# Mutating a minibinder against a PemK/MazF family toxin

The target is a type II toxin-antitoxin system PemK/MazF family toxin from Candidatus Kaiserbacteria.

Target sequence: MEKRPLKKGDIALVSFPFTDLSGEKRRPAFVVGMSADHCIALFVTSRTHGERKWHVPISASKRSGLTLPSIIRCDKIASFDVRIVQGELGKAPRHVVKQVDSKLRRLLKL

Starting binder: EDRLYIQSIFLDGNGPQVLSFERDLDLGSDRAAELLRALIEISDRYSEARRSGDDAALRREARRARRELIEERGFTEIQ

Modelled complex:
Amino acid sequence: MEKRPLKKGDIALVSFPFTDLSGEKRRPAFVVGMSADHCIALFVTSRTHGERKWHVPISASKRSGLTLPSIIRCDKIASFDVRIVQGELGKAPRHVVKQVDSKLRRLLKL
Amino acid sequence: EDRLYIQSIFLDGNGPQVLSFERDLDLGSDRAAELLRALIEISDRYSEARRSGDDAALRREARRARRELIEERGFTEIQ
């Protein structure tokens, strides 16, 4: 069965192992880029504590596949084997992608 | 203060290896372009090792990535 390649702006559902390897938790992630078998993405969380310097808000929607209002953490990067991806939830809206690009440029001093 | 977090997850025949790192953004001398290039190179090397089908190669790339982030990029490994 062919898997669709992930691309920048996709919202993927990823099965992240706990750091103690006792289990795993499925979480959304915003895809930044990938090689053939490896993905770089930003963590997405519905836990918000107000505006943070490096966070980008993203609404719940059918397009994004998110069920709760969330934030994309531009300061928390994941790099992982694509085999832990459970599926594609959807796509971030263009304005969200532009905001992520802006935050990453500032964070990485581009 | 501002922190950058990286979590790298390598997957071999024995399951996932999870490496977690953090760094203050105002520590170290890395340029953003150099950090981004390093992450891309790690990703490319991982993909190449995975295509070889050799778990030992995957583990070597995980160890190499760990060394590079800690020793060259100033990250601290976390739980």
């Amino acid at each position: 069965m062919e898997k669709r390649p992930l691309k920048k702006g996709d919202i993927a559902l990823v099965s992240f192992p706990f750091t103690d390897l006792s289990g795993e938790k499925r979480r959304p992630a915003f895809v930044v880029g990938m090689s053939a078998d490896h993905c770089i993405a930003l963590f997405v969380t519905s836990r918000t504590h107000g505006e943070r310097k490096w966070h980008v808000p993203i609404s719940a929607s059918k397009r994004s596949g998110l069920t709760l209002p969330s934030i994309i953490r531009c300061d928390k990067i994941a790099s992982f084997d694509v085999r832990i991806v459970q599926g594609e939830l959807g796509k971030a809206p263009r304005h969200v992608v532009k905001q992520v690009d802006s935050k990453l440029r500032r964070l990485l001093k581009l | 203060e501002d922190r950058l977090y990286i979590q790298s997850i390598f997957l071999d025949g024995n399951g996932p290896q999870v490496l977690s790192f953090e760094r203050d953004l105002d520590l170290g001398s890395d340029r953003a372009a150099e950090l981004l290039r390093a992450l891309i190179e790690i990703s490319d090397r991982y993909s190449e090792a995975r295509r070889s089908g050799d778990d030992a190669a995957l583990r070597r790339e995980a160890r190499r990535a760990r060394r590079e982030l800690i020793e060259e990029r100033g990250f601290t490994e976390i739980q």

All structures and binding effects here are model predictions, so experiments might show something different.

## Candidate 1: Q7E/L27A

Q: What happens when the binder takes Q7E in its first strand and L27A in a loop?

A: Predicted affinity rises, and this candidate becomes the incumbent. Glu7 gives up glutamine's packing against target Phe43 but keeps its backbone hydrogen bonds to target Ile77 and Ser79. Position 27 has no lasting contact either way. Elsewhere, binder Leu4 and Ala32 gain packing with target Leu107 and Leu110, which may contribute, though neither mutation can be credited alone.

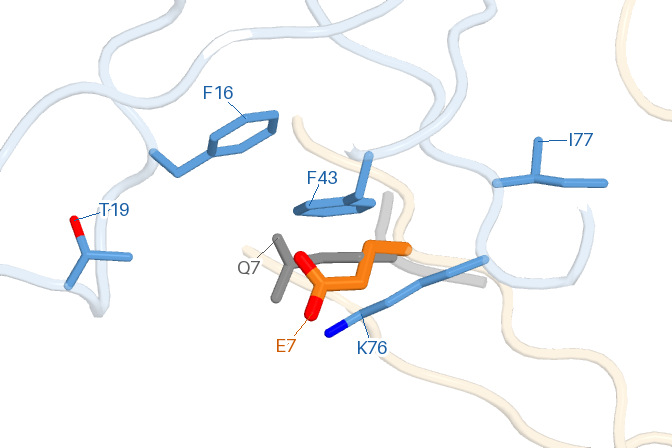
Q7E near target Phe43 and Ile77, with the old side chain gray, the new one orange and target residues blue. Throughout, dashed lines are the polar contacts of just the one model drawn; the text follows the consensus of the predictions, so the two can differ.

## Candidate 2: I6E/L25M

Q: How does the binder fare with I6E in the first strand and L25M in the second?

A: Predicted affinity falls sharply, so the incumbent stays. Binder Ile6 only grazes target Ile77, while Leu25 rests against target Trp54 and Leu107. The candidate cannot be placed reliably, leaving its contacts unknown. A charge replacing a hydrophobic strand residue might disturb the fold, or methionine might fit less well.

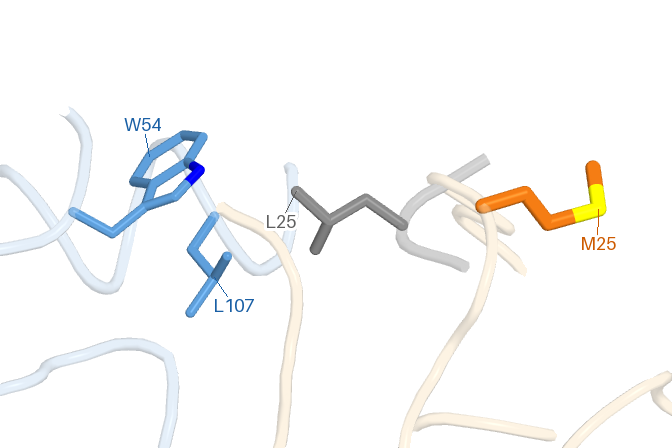
L25M overlaid on the earlier design's pose, beside target Trp54 and Leu107.

## Candidate 3: S8A/E41S

Q: What follows from S8A in the first strand and E41S in the first helix?

A: Predicted affinity is essentially unchanged, and the pair is not kept. Like serine, Ala8 just brushes target Ser79, and position 41 never settles against the target. Neither original side chain appears essential.

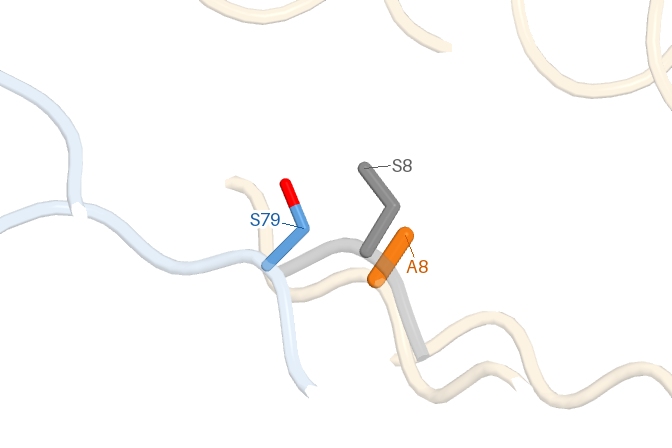
S8A beside target Ser79.

## Candidate 4: E7V/L25W

Q: What if the strands receive a branched valine through E7V and a large ring through L25W?

A: The predicted effect is strongly negative, and both are dropped. Val7 preserves the backbone pairing. Trp25 still meets target Leu107 but loses leucine's contact with target Trp54. The ring may be too bulky there, although valine could share the blame.

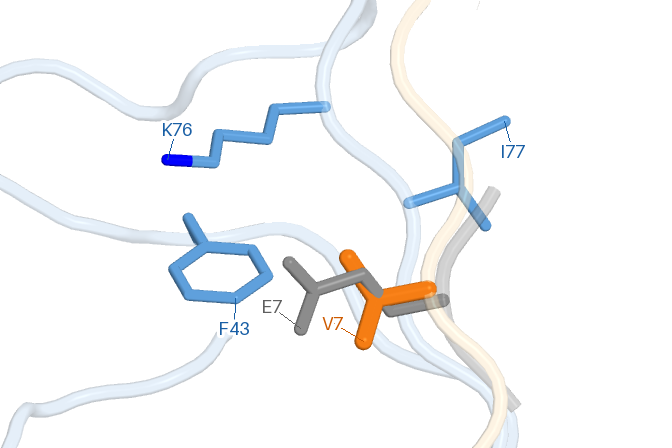
E7V with target Phe43, Lys76 and Ile77.

## Candidate 5: G28Q/S43A/D55P

Q: How do G28Q in a loop, S43A in the first helix and D55P in the second play out?

A: Together they are expected to hurt, so the incumbent holds. Ala43 stays against target His38 but lacks the hydroxyl that hydrogen-bonds to target Ser79, and binder Leu4 loses target Leu107. Positions 28 and 55 make no persistent contact, though proline could act indirectly by straining its helix.

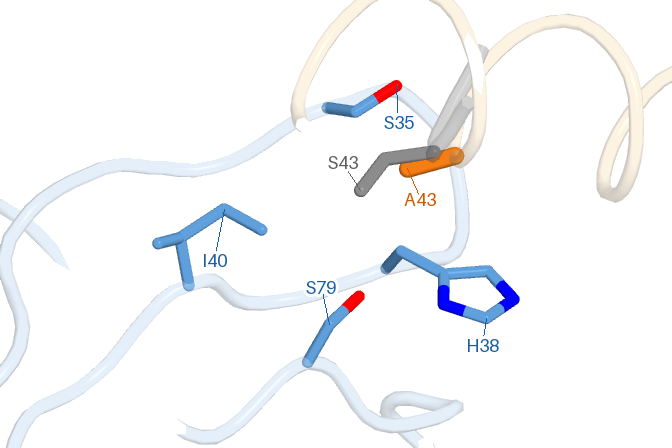
S43A among target Ser35, His38, Ile40 and Ser79.

## Candidate 6: I9Q/P16W

Q: What comes of I9Q in the first strand with P16W in the following loop?

A: Predicted affinity is far lower, and neither is retained. Binder Ile9 nestles among target Phe16, Pro17, Phe80 and Ile84, a hydrophobic patch. Polar Gln9 keeps only Phe16 of these and loses the backbone hydrogen bond to target Asp81. Trp16 reaches target Ile84, while binder Leu11 loses target Asp81, Arg83 and Ile84. Both a polarity mismatch and crowding are plausible.

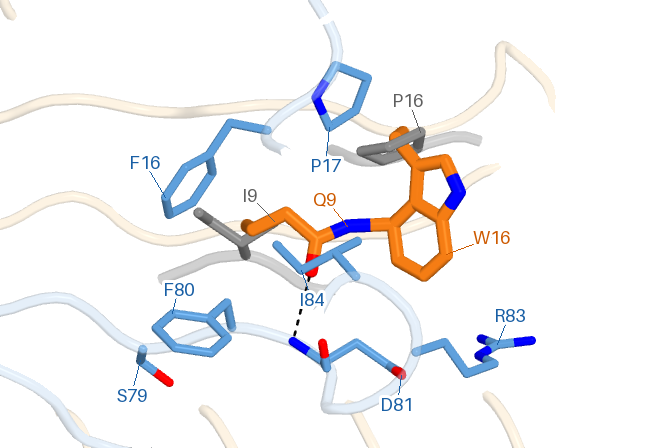
I9Q/P16W with target Phe16, Pro17, Phe80 and Ile84.

## Candidate 7: E1W/R50K

Q: What is the effect of E1W at the binder's start and R50K in its first helix?

A: Predicted affinity falls, leaving the incumbent in place. Lys50 preserves the salt bridges to target Asp37 and Asp81 but loses packing against target Arg83. Arginine's broad, flat tip may offer a fit that charge alone cannot. Position 1 forms no stable contact, but an effect of tryptophan is not excluded.

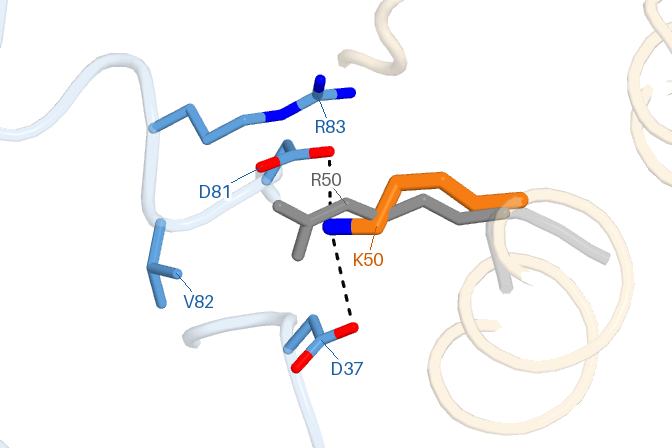
R50K near target Asp37, Asp81 and Arg83.

## Candidate 8: A32Y/S43N/Y46Q

Q: How does the first helix take A32Y/S43N/Y46Q?

A: The predicted effect is about neutral, so nothing carries forward. Tyr32 keeps target Leu108 and trades target Leu110 for Leu104. Asn43 reproduces serine's contacts, while Gln46 loses tyrosine's packing with target His38. Binder Leu36 and Leu39 now reach target Ile40, so gains may offset losses.

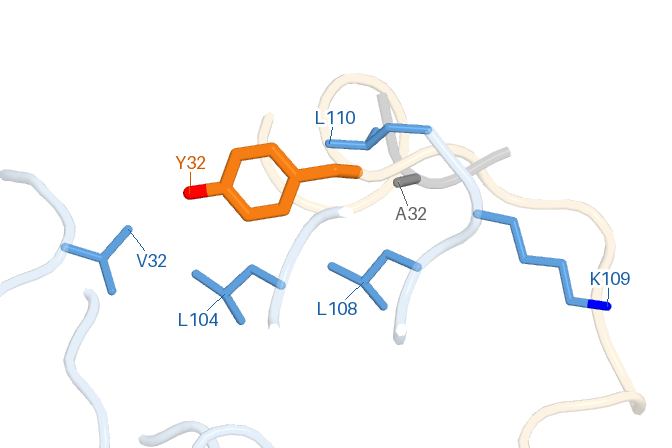
A32Y near target Leu104, Leu108 and Leu110.

## Candidate 9: S8Q/P16Y

Q: Where do S8Q in the first strand and P16Y in the next loop lead?

A: Predicted affinity is lower, and the pair is set aside. Gln8 still only skims target Ser79. Tyr16 keeps target Pro17 and adds Ile84, while binder Leu11 loses target Asp81 and Ile84. This echoes Trp16, suggesting that an aromatic ring here competes with Leu11.

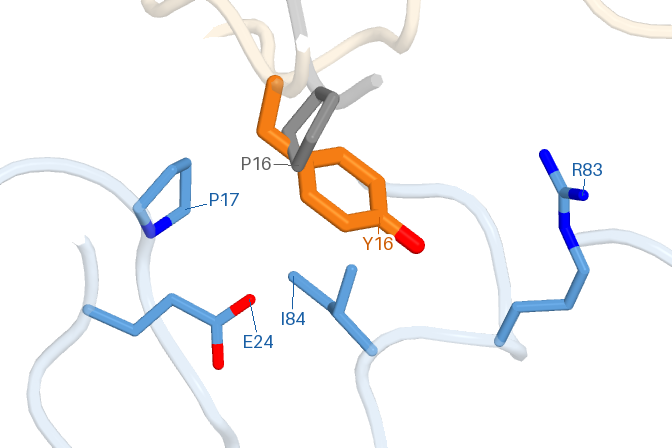
P16Y with target Pro17, Arg83 and Ile84.

## Candidate 10: I9A/S47Q/R51D

Q: What happens when I9A in the first strand joins S47Q/R51D in the first helix?

A: The combination is expected to hurt greatly and is discarded. Ala9 maintains the backbone bonds but touches only Phe16 in the target's hydrophobic patch. Gln47 lies against target Asp37 without serine's hydrogen bond to its backbone, and reversing the charge at position 51 removes a salt bridge to that same aspartate. Either region could account for the drop.

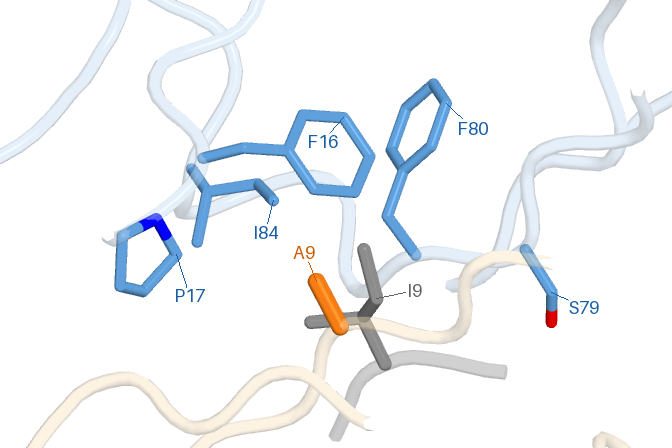
I9A facing target Phe16, Pro17, Phe80 and Ile84.

## Candidate 11: S8A/G28Q/S43A/R73Y

Q: What if S8A, G28Q and S43A return alongside R73Y in the second helix?

A: The predicted effect is positive, and all four enter the incumbent. The contacts explain little: positions 28 and 73 have no regular target partner, Ala8 remains marginal, and Ala43 again loses the bond to target Ser79. Binder Ala33 does gain a backbone hydrogen bond with target Leu108. The contrast with candidate 5 suggests that D55P is costly there, or that S8A/R73Y compensates here.

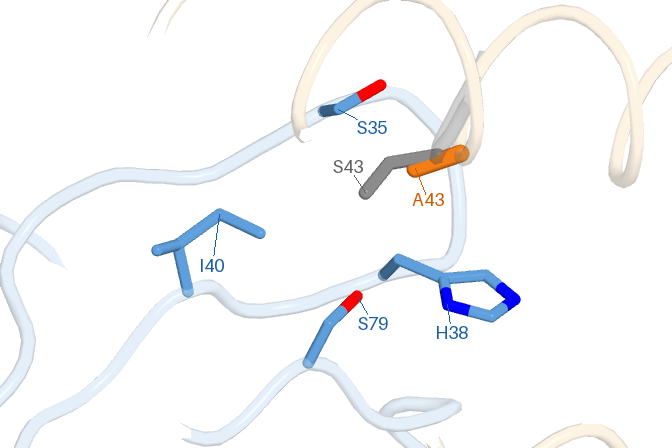
S43A with target Ser35, His38, Ile40 and Ser79.

## Candidate 12: D2S/R3E/I9E/R50Y

Q: How does the binder respond when D2S/R3E/I9E/R50Y alters charges across its opening loop, first strand and first helix?

A: Predicted affinity falls steeply, and the incumbent remains. No dependable pose emerges, so only the old contacts offer clues. The mutations remove side chains that form salt bridges, Asp2 with target Lys53 and Arg50 with target Asp37 and Asp81. Glu9 would also bring a charge into the hydrophobic patch, probably at a high cost.

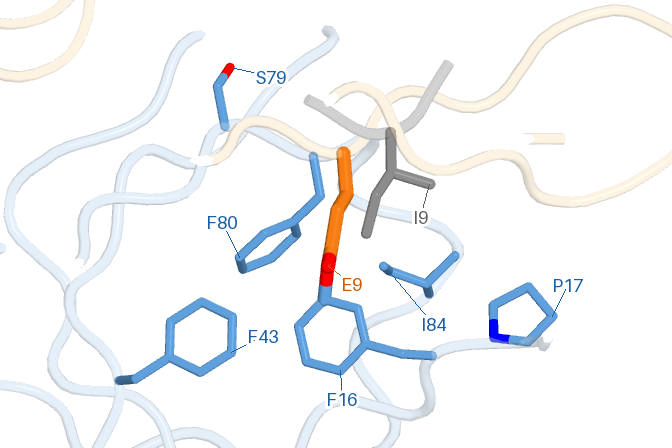
I9E with target Phe16, Pro17, Phe80 and Ile84.

## Candidate 13: E1M/P16K/E72R

Q: What results from E1M and P16K in loops, plus E72R in the second helix?

A: Predicted affinity is higher, making this the incumbent. None of the new side chains holds a target contact, and Lys16 gives up proline's packing with target Pro17 and Leu21. However, the backbones of binder Asp12 and Gly13 now hydrogen-bond to target Arg83, and binder Ala27 replaces Leu25 against target Trp54. Removing proline may let the loop adjust, but the added net positive charge could also matter.

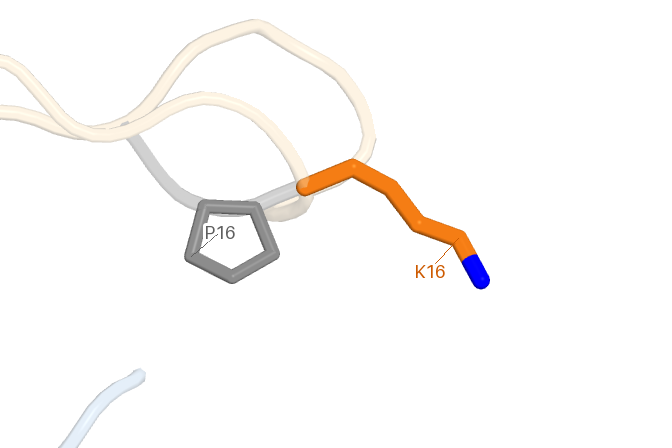
P16K, with the old binder overlaid on the new pose and no target residue near enough to draw.

## Candidate 14: Y5E/I9L/G15E/S47K

Q: What about Y5E/I9L in the first strand, G15E in a loop and S47K in the first helix?

A: These are expected to hurt badly, and none is adopted. Glu5 adds salt bridges to target Arg73 and Lys76, Lys47 stays against target Asp37, and Leu9 covers the hydrophobic patch. Yet Leu9 loses the backbone bond to target Asp81, and the loop carrying Glu15 loses its bonds to target Arg83. Backbone alignment may matter more here than extra charge pairs.

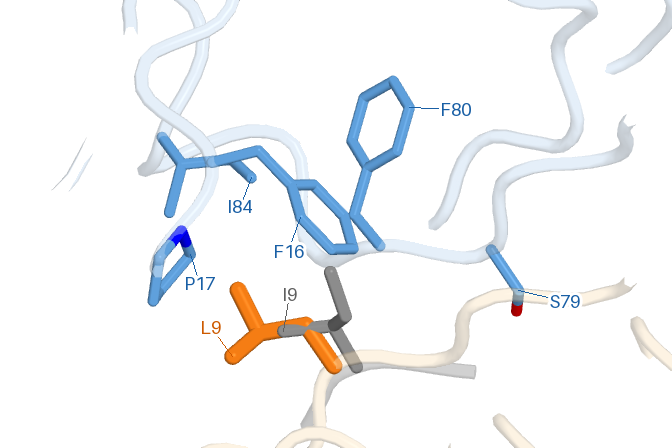
I9L among target Phe16, Pro17, Phe80 and Ile84.

## Candidate 15: E7R/A27S

Q: What does the strand charge reversal E7R do together with the loop mutation A27S?

A: Predicted affinity holds roughly level, and the incumbent is unchanged. Arg7 keeps the backbone bonds to target Ile77 and Ser79, which suggests that charge matters little here. Ser27 adds a hydrogen bond to target Trp54 without evident net benefit.

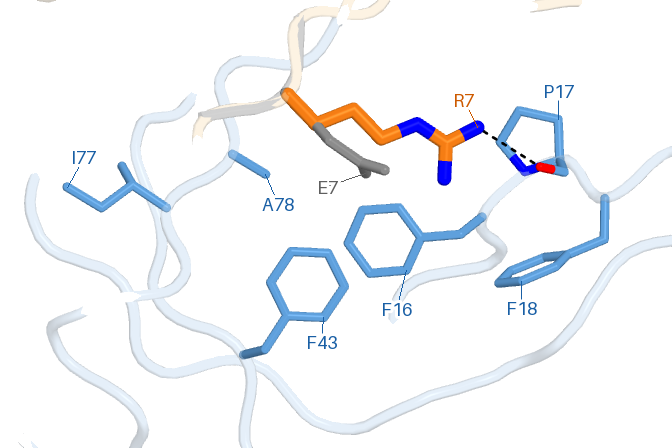
E7R near target Phe16, Phe43 and Ile77.

## Candidate 16: R3K/I9V/A33T/S47F

Q: How do R3K/I9V in the first strand combine with A33T/S47F in the first helix?

A: Predicted affinity is much lower, so they are left out. Lys3 remains peripheral. Val9 retains only Pro17 of the target's patch and loses the backbone bond to target Asp81. Thr33 bonds to the backbone of target Leu108, and Phe47 spreads over target Asp37, His38 and Asp81, but binder Leu4 and Ala27 lose target Leu107 and Trp54. Shortening Ile9 is a likely contributor, though it is not tested alone.

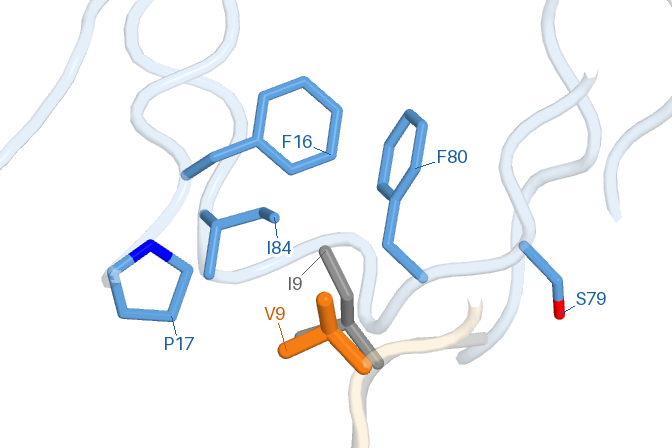
I9V beside target Phe16, Pro17, Phe80 and Ile84.

## The design with E1M/Q7E/S8A/P16K/L27A/G28Q/S43A/E72R/R73Y

Candidate 13, which inherits the mutations of candidates 1 and 11, is the best overall, with predicted affinity far higher than the starting binder's.

Final binder: MDRLYIEAIFLDGNGKQVLSFERDLDAQSDRAAELLRALIEIADRYSEARRSGDDAALRREARRARRELIERYGFTEIQ

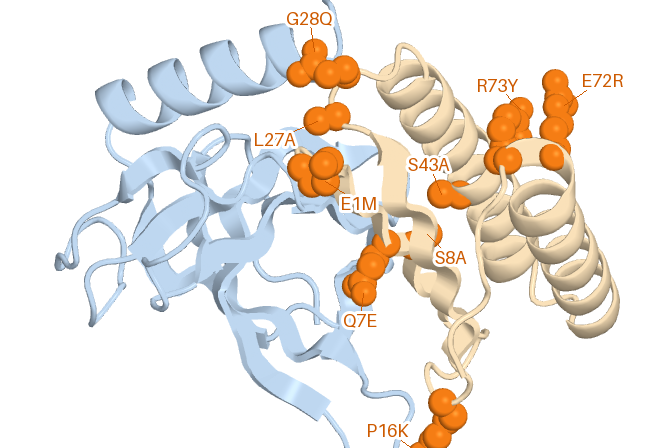
The final complex, with the target pale blue, the binder pale orange and side chains that differ from the start as orange spheres.

The predictions favor a binder strand whose positions 5, 7 and 9 pair through the backbone with target Asp75, Ile77, Ser79 and Asp81. Position 7 accepts either charge, whereas position 9 appears to want isoleucine against target Phe16, Pro17 and Phe80. Every candidate replacing it, even with leucine or valine, fares far worse, although each also carries other mutations.

Around that strand, the favored design has Leu4 against target Ile77 and Leu107, Leu11 against target Arg83 and Ile84, and a small residue at 27 beside target Trp54. Binder Asp2 pairs with target Lys53, Arg50 with target Asp37 and Asp81, and Arg51 with target Asp37.

The predictions argue against aromatic rings at binder position 16 and, more tentatively, against replacing Ile6, Leu25, Arg50 or Arg51, or putting proline at 55. They favor preserving the strand's pairing and hydrophobic fit over adding side-chain contacts at their expense.